# A minibinder for a Crp/Fnr family transcriptional regulator

Target, a Crp/Fnr family transcriptional regulator: MKEHVEKIRVLIENFDEETLRTLDSITTVLDLKKGELLLQQGEVCRKSYQLVSGVARKFFISEKKEITTEFFFKDDVAISFKSYLYQKPSAEIIECITDVQVEAVDYVSFEQIKRQNPQLMEYDILLTELYNIWLEDRLFDFHVLSAKERYLSLLKKSPEYFHHIKLTHIASYLGISLETLSRIRAKI

Starting binder: SRIIFRLLRILTAFVNGDADDDDDDDDDDDEDDIAEVRSILSNNADDPRALLKAFFFLVRVKRRHRR

Structure prediction before any mutation:
Amino acid sequence: MKEHVEKIRVLIENFDEETLRTLDSITTVLDLKKGELLLQQGEVCRKSYQLVSGVARKFFISEKKEITTEFFFKDDVAISFKSYLYQKPSAEIIECITDVQVEAVDYVSFEQIKRQNPQLMEYDILLTELYNIWLEDRLFDFHVLSAKERYLSLLKKSPEYFHHIKLTHIASYLGISLETLSRIRAKI
Amino acid sequence: SRIIFRLLRILTAFVNGDADDDDDDDDDDDEDDIAEVRSILSNNADDPRALLKAFFFLVRVKRRHRR
């Protein structure tokens, strides 16, 4: 981890003015209200969305149930990555839980500038690797930790989730029912 | 930008498991950015998610201050 972070730190430190200007030129600011969708089910994810303010979640529907896979806070990037990378319809929905402001960058424009800017290509690779490690840890936790352990880990590591997000969505994110979450919380 | 070097120094200390020594409440208008990076990292230095947030934030700050 430390060597990977050091590479990204040095890279950001050395971004030149042209790199920063190029990023600005393809970035747009969007304001959305609570309940609006950044991505609808079946829509192609054409953009990545860095949150400037507010909270969003990503979920899919299976057997008439919403299954929440990820939450996004300030400076998280909201994306349906498979849909984004392949430019194919998304099974996932991205919903604004609060009013949000995002910086949006479209896939085509970002791919185009990466081909012209090795610093941006390396930056994207390193951050994608870091996100993949997060996903791997999350997958590992589902196999290794009990529901109670996953809840306690989330409460300790990310207490802000409990300030803005309904318990039903948190239970879904933990892979348990609301009844199970309530039982766990009552015993602690 | 001078703020970027301060923010990168805070990040480096946090990644190394060191206490952040930038204790001065300076009169700088950039005090909000310092508070933000500390808030992002205060939860867990070993958390890839927190580090991702910090890097996206740092790039946004760097873009803001190039003007």
């Amino acid at each position: 981890m430390k060597e990977h972070v050091e590479k990204i730190r040095v890279l950001i430190e050395n971004f030149d003015e042209e790199t920063l200007r190029t990023l600005d030129s393809i970035t747009t600011v969007l304001d959305l209200k609570k309940g609006e969708l950044l991505l609808q089910q079946g829509e192609v994810c054409r953009k990545s969305y860095q949150l400037v303010s507010g909270v969003a979640r990503k979920f899919f529907i299976s057997e008439k149930k919403e299954i929440t896979t990820e939450f996004f806070f300030k400076d998280d990037v909201a994306i349906s990555f498979k849909s984004y990378l392949y430019q194919k319809p998304s099974a996932e929905i991205i919903e604004c839980i609060t009013d949000v402001q995002v910086e949006a960058v479209d896939y085509v424009s970002f791919e185009q500038i990466k081909r012209q800017n090795p610093q941006l290509m390396e930056y994207d690779i390193l951050l994608t690797e870091l996100y993949n490690i997060w996903l791997e840890d999350r997958l590992f936790d589902f196999h290794v930790l009990s529901a109670k352990e996953r809840y306690l880990s989330l409460l300790k590591k990310s207490p802000e989730y409990f300030h803005h997000i309904k318990l039903t969505h948190i239970a879904s994110y933990l892979g348990i029912s609301l009844e199970t979450l309530s039982r766990i919380r009552a015993k602690i | 930008s001078r703020i970027i070097f301060r923010l990168l120094r805070i990040l480096t200390a946090f990644v190394n498991g060191d206490a952040d020594d930038d204790d001065d409440d300076d009169d700088d208008d950039d005090e909000d950015d310092i508070a933000e990076v500390r808030s992002i990292l205060s939860n867990n230095a070993d958390d890839p998610r927190a580090l991702l947030k910090a890097f996206f934030f740092l790039v946004r700050v760097k873009r803001r201050h190039r003007r």

The structures and binding effects described here are plausible, but all are computed predictions rather than measurements.

## Helix 3: the nonpolar middle and flanking arginines

Design 1. If F55→Y and L58→W are made in the starting binder, our first reference, it is predicted to bind far worse. In the reference, binder F55 lies against target V5, I8, I12, L127 and L130, and binder L58 against I12. The variant has no reliable modelled placement. An added hydroxyl or extra bulk may be hard to accommodate on this nonpolar surface.

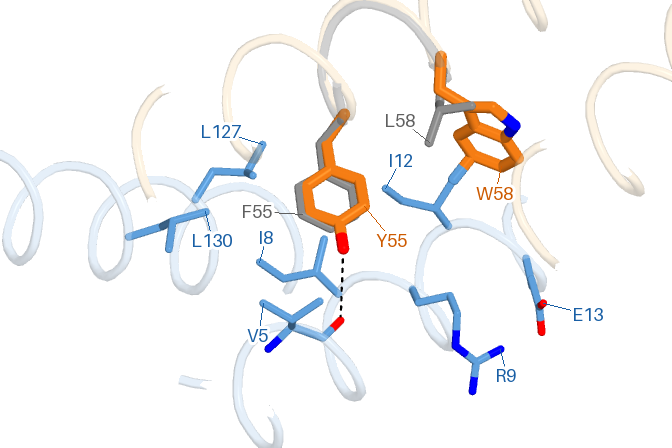
F55→Y and L58→W with target V5, I8, I12, L127 and L130, showing old side chains in gray, new ones in orange and target residues in blue. The close-ups each come from a single predicted structure, whose polar contacts are dashed; the description keeps to bonds found in a majority of the models.

Design 2. Under P48→V, R49→K and R63→M, predicted binding is worse. Binder V48 still meets target L130, I133 and W134 but leaves M1. K49 keeps the salt bridge to target D76, losing the one to E70 and a hydrogen bond to the F71 backbone. Uncharged M63 cannot replace arginine's salt bridges to target D24 and E103. Weaker charge pairing at both ends of helix 3 may be responsible.

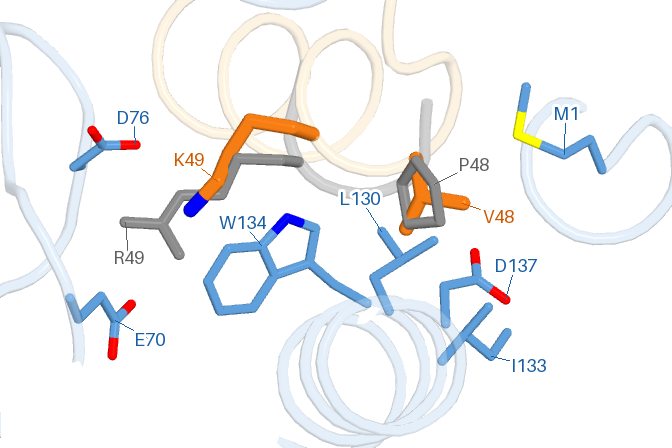
P48→V and R49→K with target M1, E70, D76, L130, I133 and W134.

Design 3. Relative to the reference, L52→F and R63→K make the computed interaction weaker. Binder F52 retains target L127 and L130 but loses Y131. K63 pairs with target D24, giving up E103 and L23. Lysine probably spans the acids less easily than arginine's broad guanidinium group, though the rigid ring at 52 could also contribute.

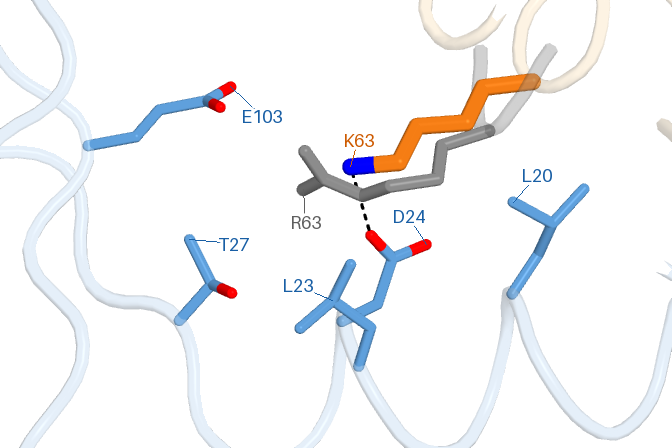
R63→K with target L20, L23, D24, T27 and E103.

Design 4. If R49→K and R60→K are made, the binder is expected to bind about equally well, so the reference stays. Binder K49 holds target E70 and W134 while releasing D76 and the F71 backbone. K60 preserves the salt bridge to target D75. Lysine appears adequate at both positions, which points toward positions 48 or 63 as the trouble in design 2.

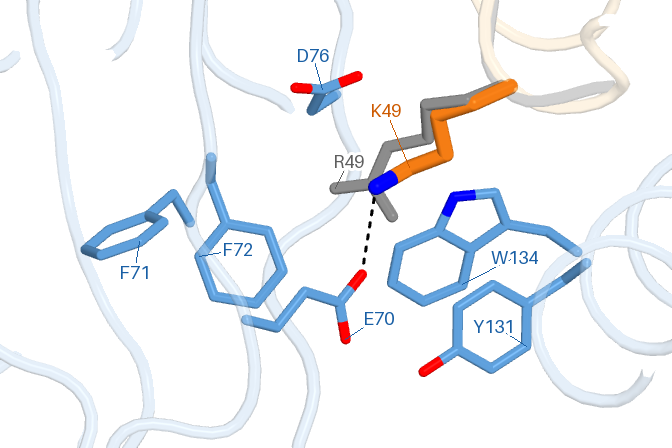
R49→K with target E70, F71, D76 and W134.

Design 5. Under F55→W, R63→L and R66→W, predicted binding is far worse. No dependable arrangement of the complex emerges, so the new contacts are unknown. The changes enlarge the binder's central ring and remove the charges that paired with target D24 (R63 and R66) and E103 (R63). Either crowding or lost pairing could explain the result.

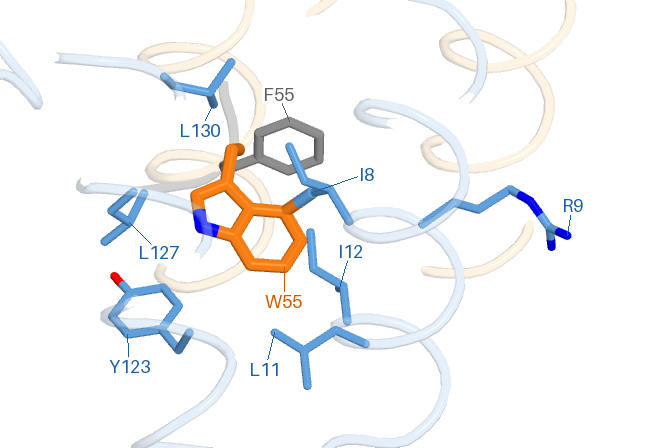
F55→W with target I8, L11, I12, Y123, L127 and L130.

Design 6. Relative to the reference, L8→M and R49→N weaken the modelled interaction. In binder helix 1, M8 trades target E13 for I8 and stays against R9. Short, neutral N49 keeps only target W134, without E70, D76 or the F71 backbone. Alongside design 4, this suggests that a long, positive side chain matters at 49, although M8 may share the cost.

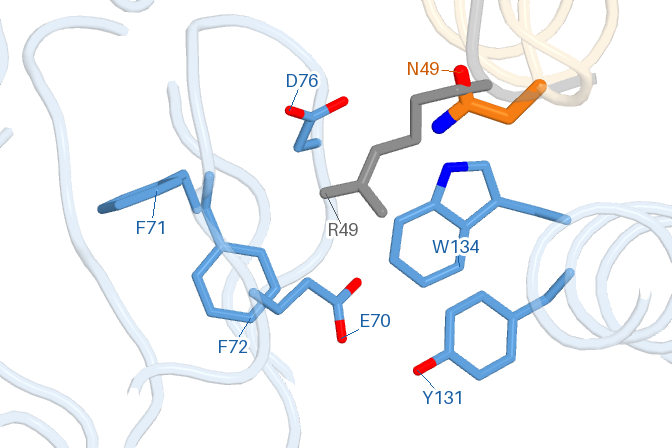
R49→N with target E70, F71, D76 and W134.

## Around target D75 and D76

Design 7. If E36→H, L52→M and K53→R are made, the binder is predicted to bind better. In binder helix 2, E36 sat near the equally negative target D75, whereas H36 hydrogen-bonds to it and rests against K74. M52 keeps leucine's partners, target L127, L130 and Y131. R53 retains salt bridges to target D76 and E160 and adds packing against D76. Relief of repulsion is a plausible contributor, and all three changes enter the new reference.

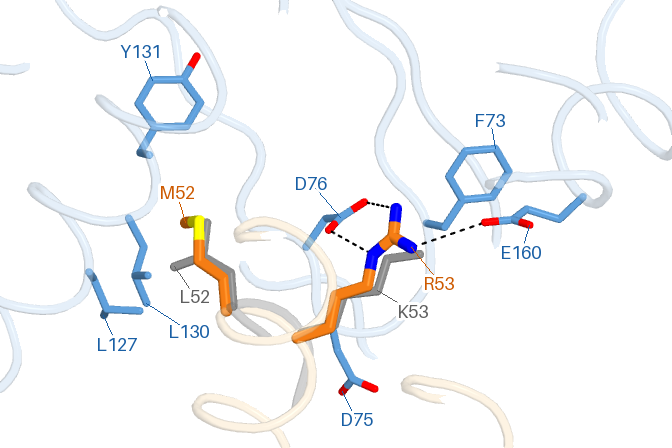
K53→R and L52→M with target D75, D76, L127, L130, Y131 and E160.

Design 8. Under D47→E and R53→Q, computed binding is essentially unaffected, and neither change is kept. Binder Q53 replaces the salt bridges to target D76 and E160 with a hydrogen bond to D76. Loop residue 47, previously peripheral, now pairs with target K157 but approaches the like-charged D137. Gains and losses may cancel, or a neutral hydrogen-bond donor may suffice at 53.

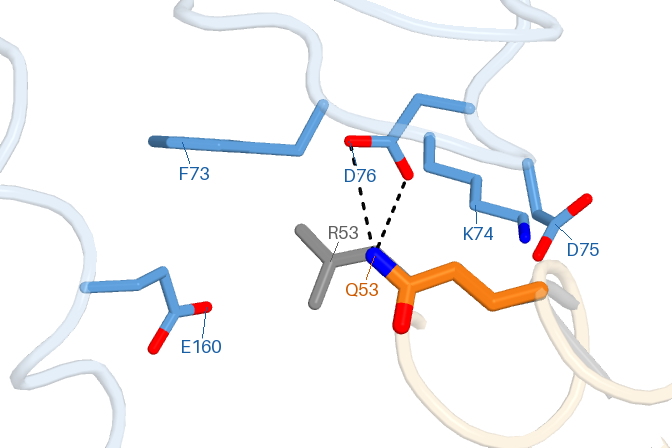
R53→Q with target K74, D75, D76 and E160.

Design 9. Relative to the reference, I40→R and R63→G make the predicted interaction far weaker. Binder position 40, formerly just brushing target D75, gains a salt bridge to it and a hydrogen bond to the K74 backbone. G63 forfeits the bridges to target D24 and E103 and most contact with L20. That loss probably outweighs the gain, and glycine may also loosen the helix.

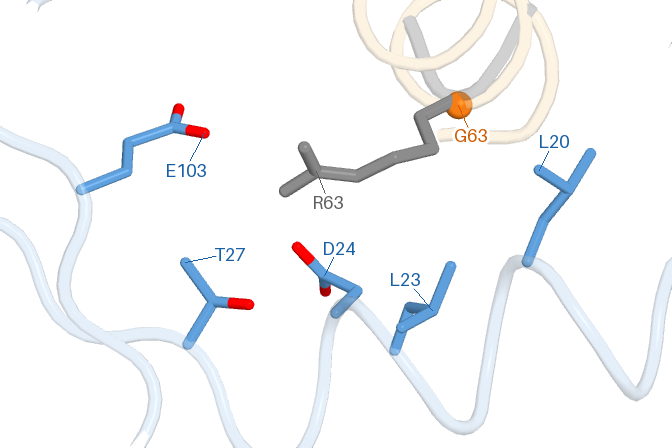
R63→G with target L20, L23, D24, T27 and E103.

Design 10. If R53→F and L58→G are made, the binder is expected to bind far worse. Its position on the target becomes uncertain. Phenylalanine at binder 53 cannot supply the polar interactions that lysine, arginine and glutamine make with target D76, while glycine at 58 removes the side chain covering target I12. Either could be damaging.

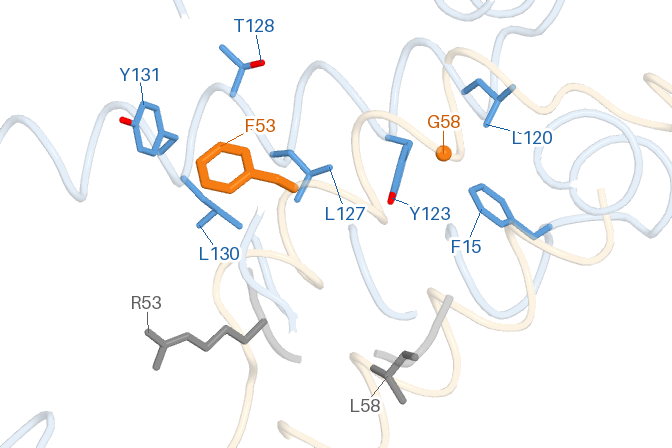
R53→F and L58→G, laid onto the earlier design's pose, with target F15, Y123, L127, L130 and Y131.

## Helix 1 and the C-terminal half of helix 3

Design 11. Under F5→R, R60→Q and K62→A, predicted binding is better, and this becomes the reference. Binder F5 only grazed target E13, and R5 finds no lasting partner. Q60 drops a salt bridge to target D75 and a hydrogen bond to the L51 backbone, but escapes the like charge of K74. A62 gives up hydrogen bonds to the backbone of target I12, E13 and F15, along with most packing. These mostly lost contacts do not explain the gain.

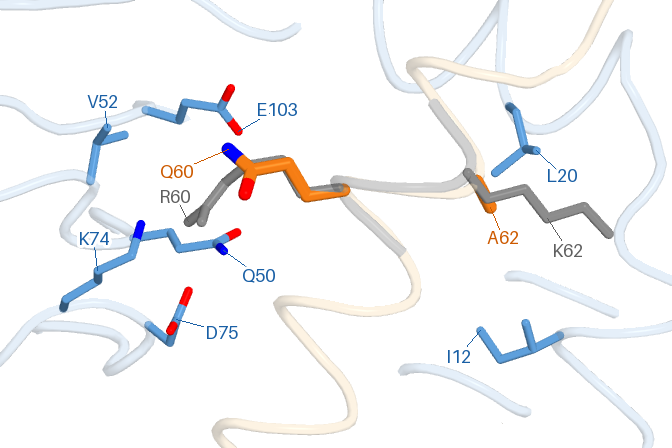
K62→A and R60→Q with target I12, L20, K74, D75 and E103.

Design 12. Relative to the reference, I4→K, L8→R and V59→R make the modelled interaction far weaker. Binder K4 moves against target I12, while R8 leaves I12 and forms a salt bridge with E13. V59 nestled against target F15 and Y123; R59 instead hydrogen-bonds to Q50 and Y123 and pairs with E103. Binder H36 loses target K74 and D75. Bringing charges into nonpolar surroundings likely costs more than the new bonds return.

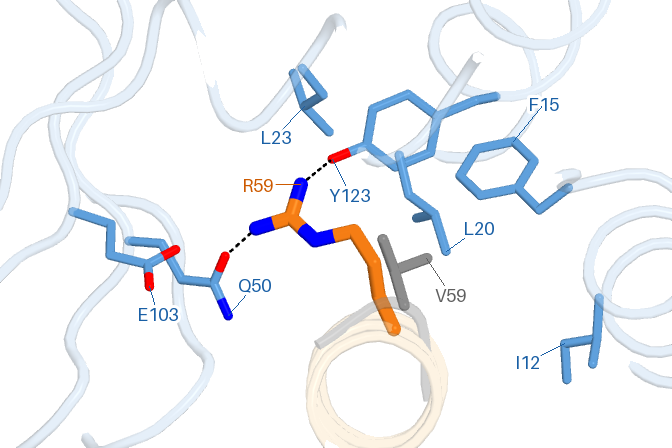
V59→R with target I12, F15, L23, Q50, E103 and Y123.

Design 13. If T12→E and R66→A are made, the binder is predicted to bind better. Binder T12 had only slight contact with the target, whereas E12 forms a salt bridge with R9, despite lying near E6. A66 stays against target E17 and L20 and loses the D24 bridge, but its backbone now hydrogen-bonds to R21, which previously faced a like charge. Better matching to these target arginines may explain the gain. Both changes join the reference.

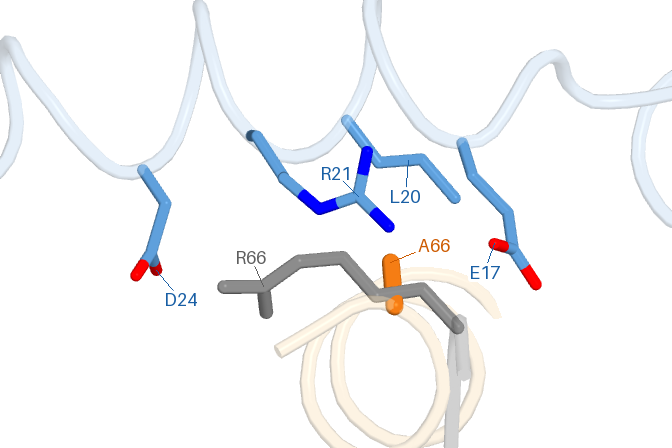
R66→A with target E17, L20, R21 and D24.

## The aromatic pair and the preceding loop

Design 14. Under L11→A, D46→G and F55→H, computed binding is far worse. Binder A11 no longer reaches target V5, and position 46 stays marginal near M1. F55 contacted target I8, L11, I12, Y123, L126 and L127, but the smaller, more polar H55 keeps only I8 and I12. Poorer filling of this nonpolar site is the likeliest cause.

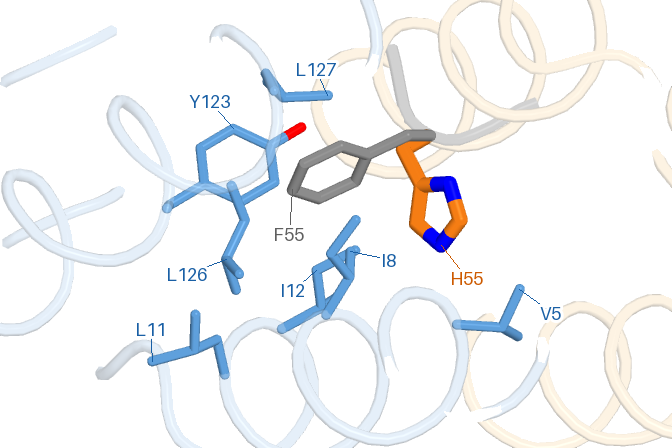
F55→H with target I8, L11, I12, Y123, L126 and L127.

Design 15. Relative to the reference, D46→Q, F56→Y and Q60→R make the predicted interaction neither stronger nor weaker, and they are not adopted. Binder Q46 remains at the fringe near target M1. Y56 keeps phenylalanine's partners, target Q50, V77, Y123 and L127, so a hydroxyl seems tolerable here. R60 restores the salt bridge to target D75 without evident benefit.

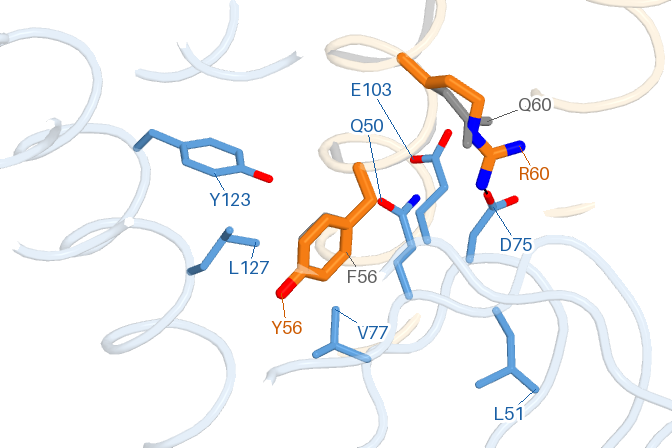
F56→Y and Q60→R with target Q50, D75, V77, Y123 and L127.

## The interface as a whole

Design 13 is the best overall, with a confidently modelled interface and far better predicted binding than the start. It carries F5→R, T12→E, E36→H, L52→M, K53→R, R60→Q, K62→A and R66→A.

Final binder: SRIIRRLLRILEAFVNGDADDDDDDDDDDDEDDIAHVRSILSNNADDPRALMRAFFFLVQVARRHAR

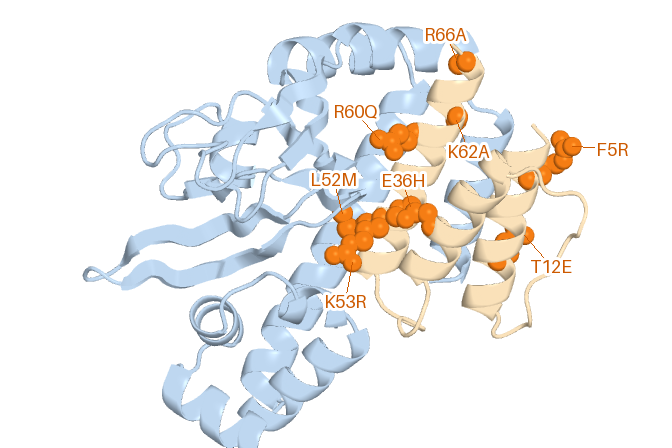
The final complex, with the target pale blue, the binder pale orange and side chains that differ from the start as orange spheres.

Because the changes came in groups, individual preferences are inferences. The predictions favor a nonpolar center on binder helix 3, covering the target surface around I8, I12, Y123, L127 and L130. This means phenylalanine at 55, leucine or methionine at 52, phenylalanine or tyrosine at 56, leucine at 58 and valine at 59, supported by binder L8 and L11 from helix 1.

On the flanks, they favor arginine at binder 63 for target D24 and E103, arginine or lysine at 49 for E70 and D76, and a hydrogen-bond donor at 53 for D76. The best design also places histidine at 36 beside target D75, glutamate at 12 opposite R9, and alanine at 66 near R21. Binder positions 60 and 62 appear not to need a charge.

The predictions argue against larger or more polar rings at binder 55, replacing R63, glycine in helix 3, and charges in the nonpolar center, even where they form new salt bridges.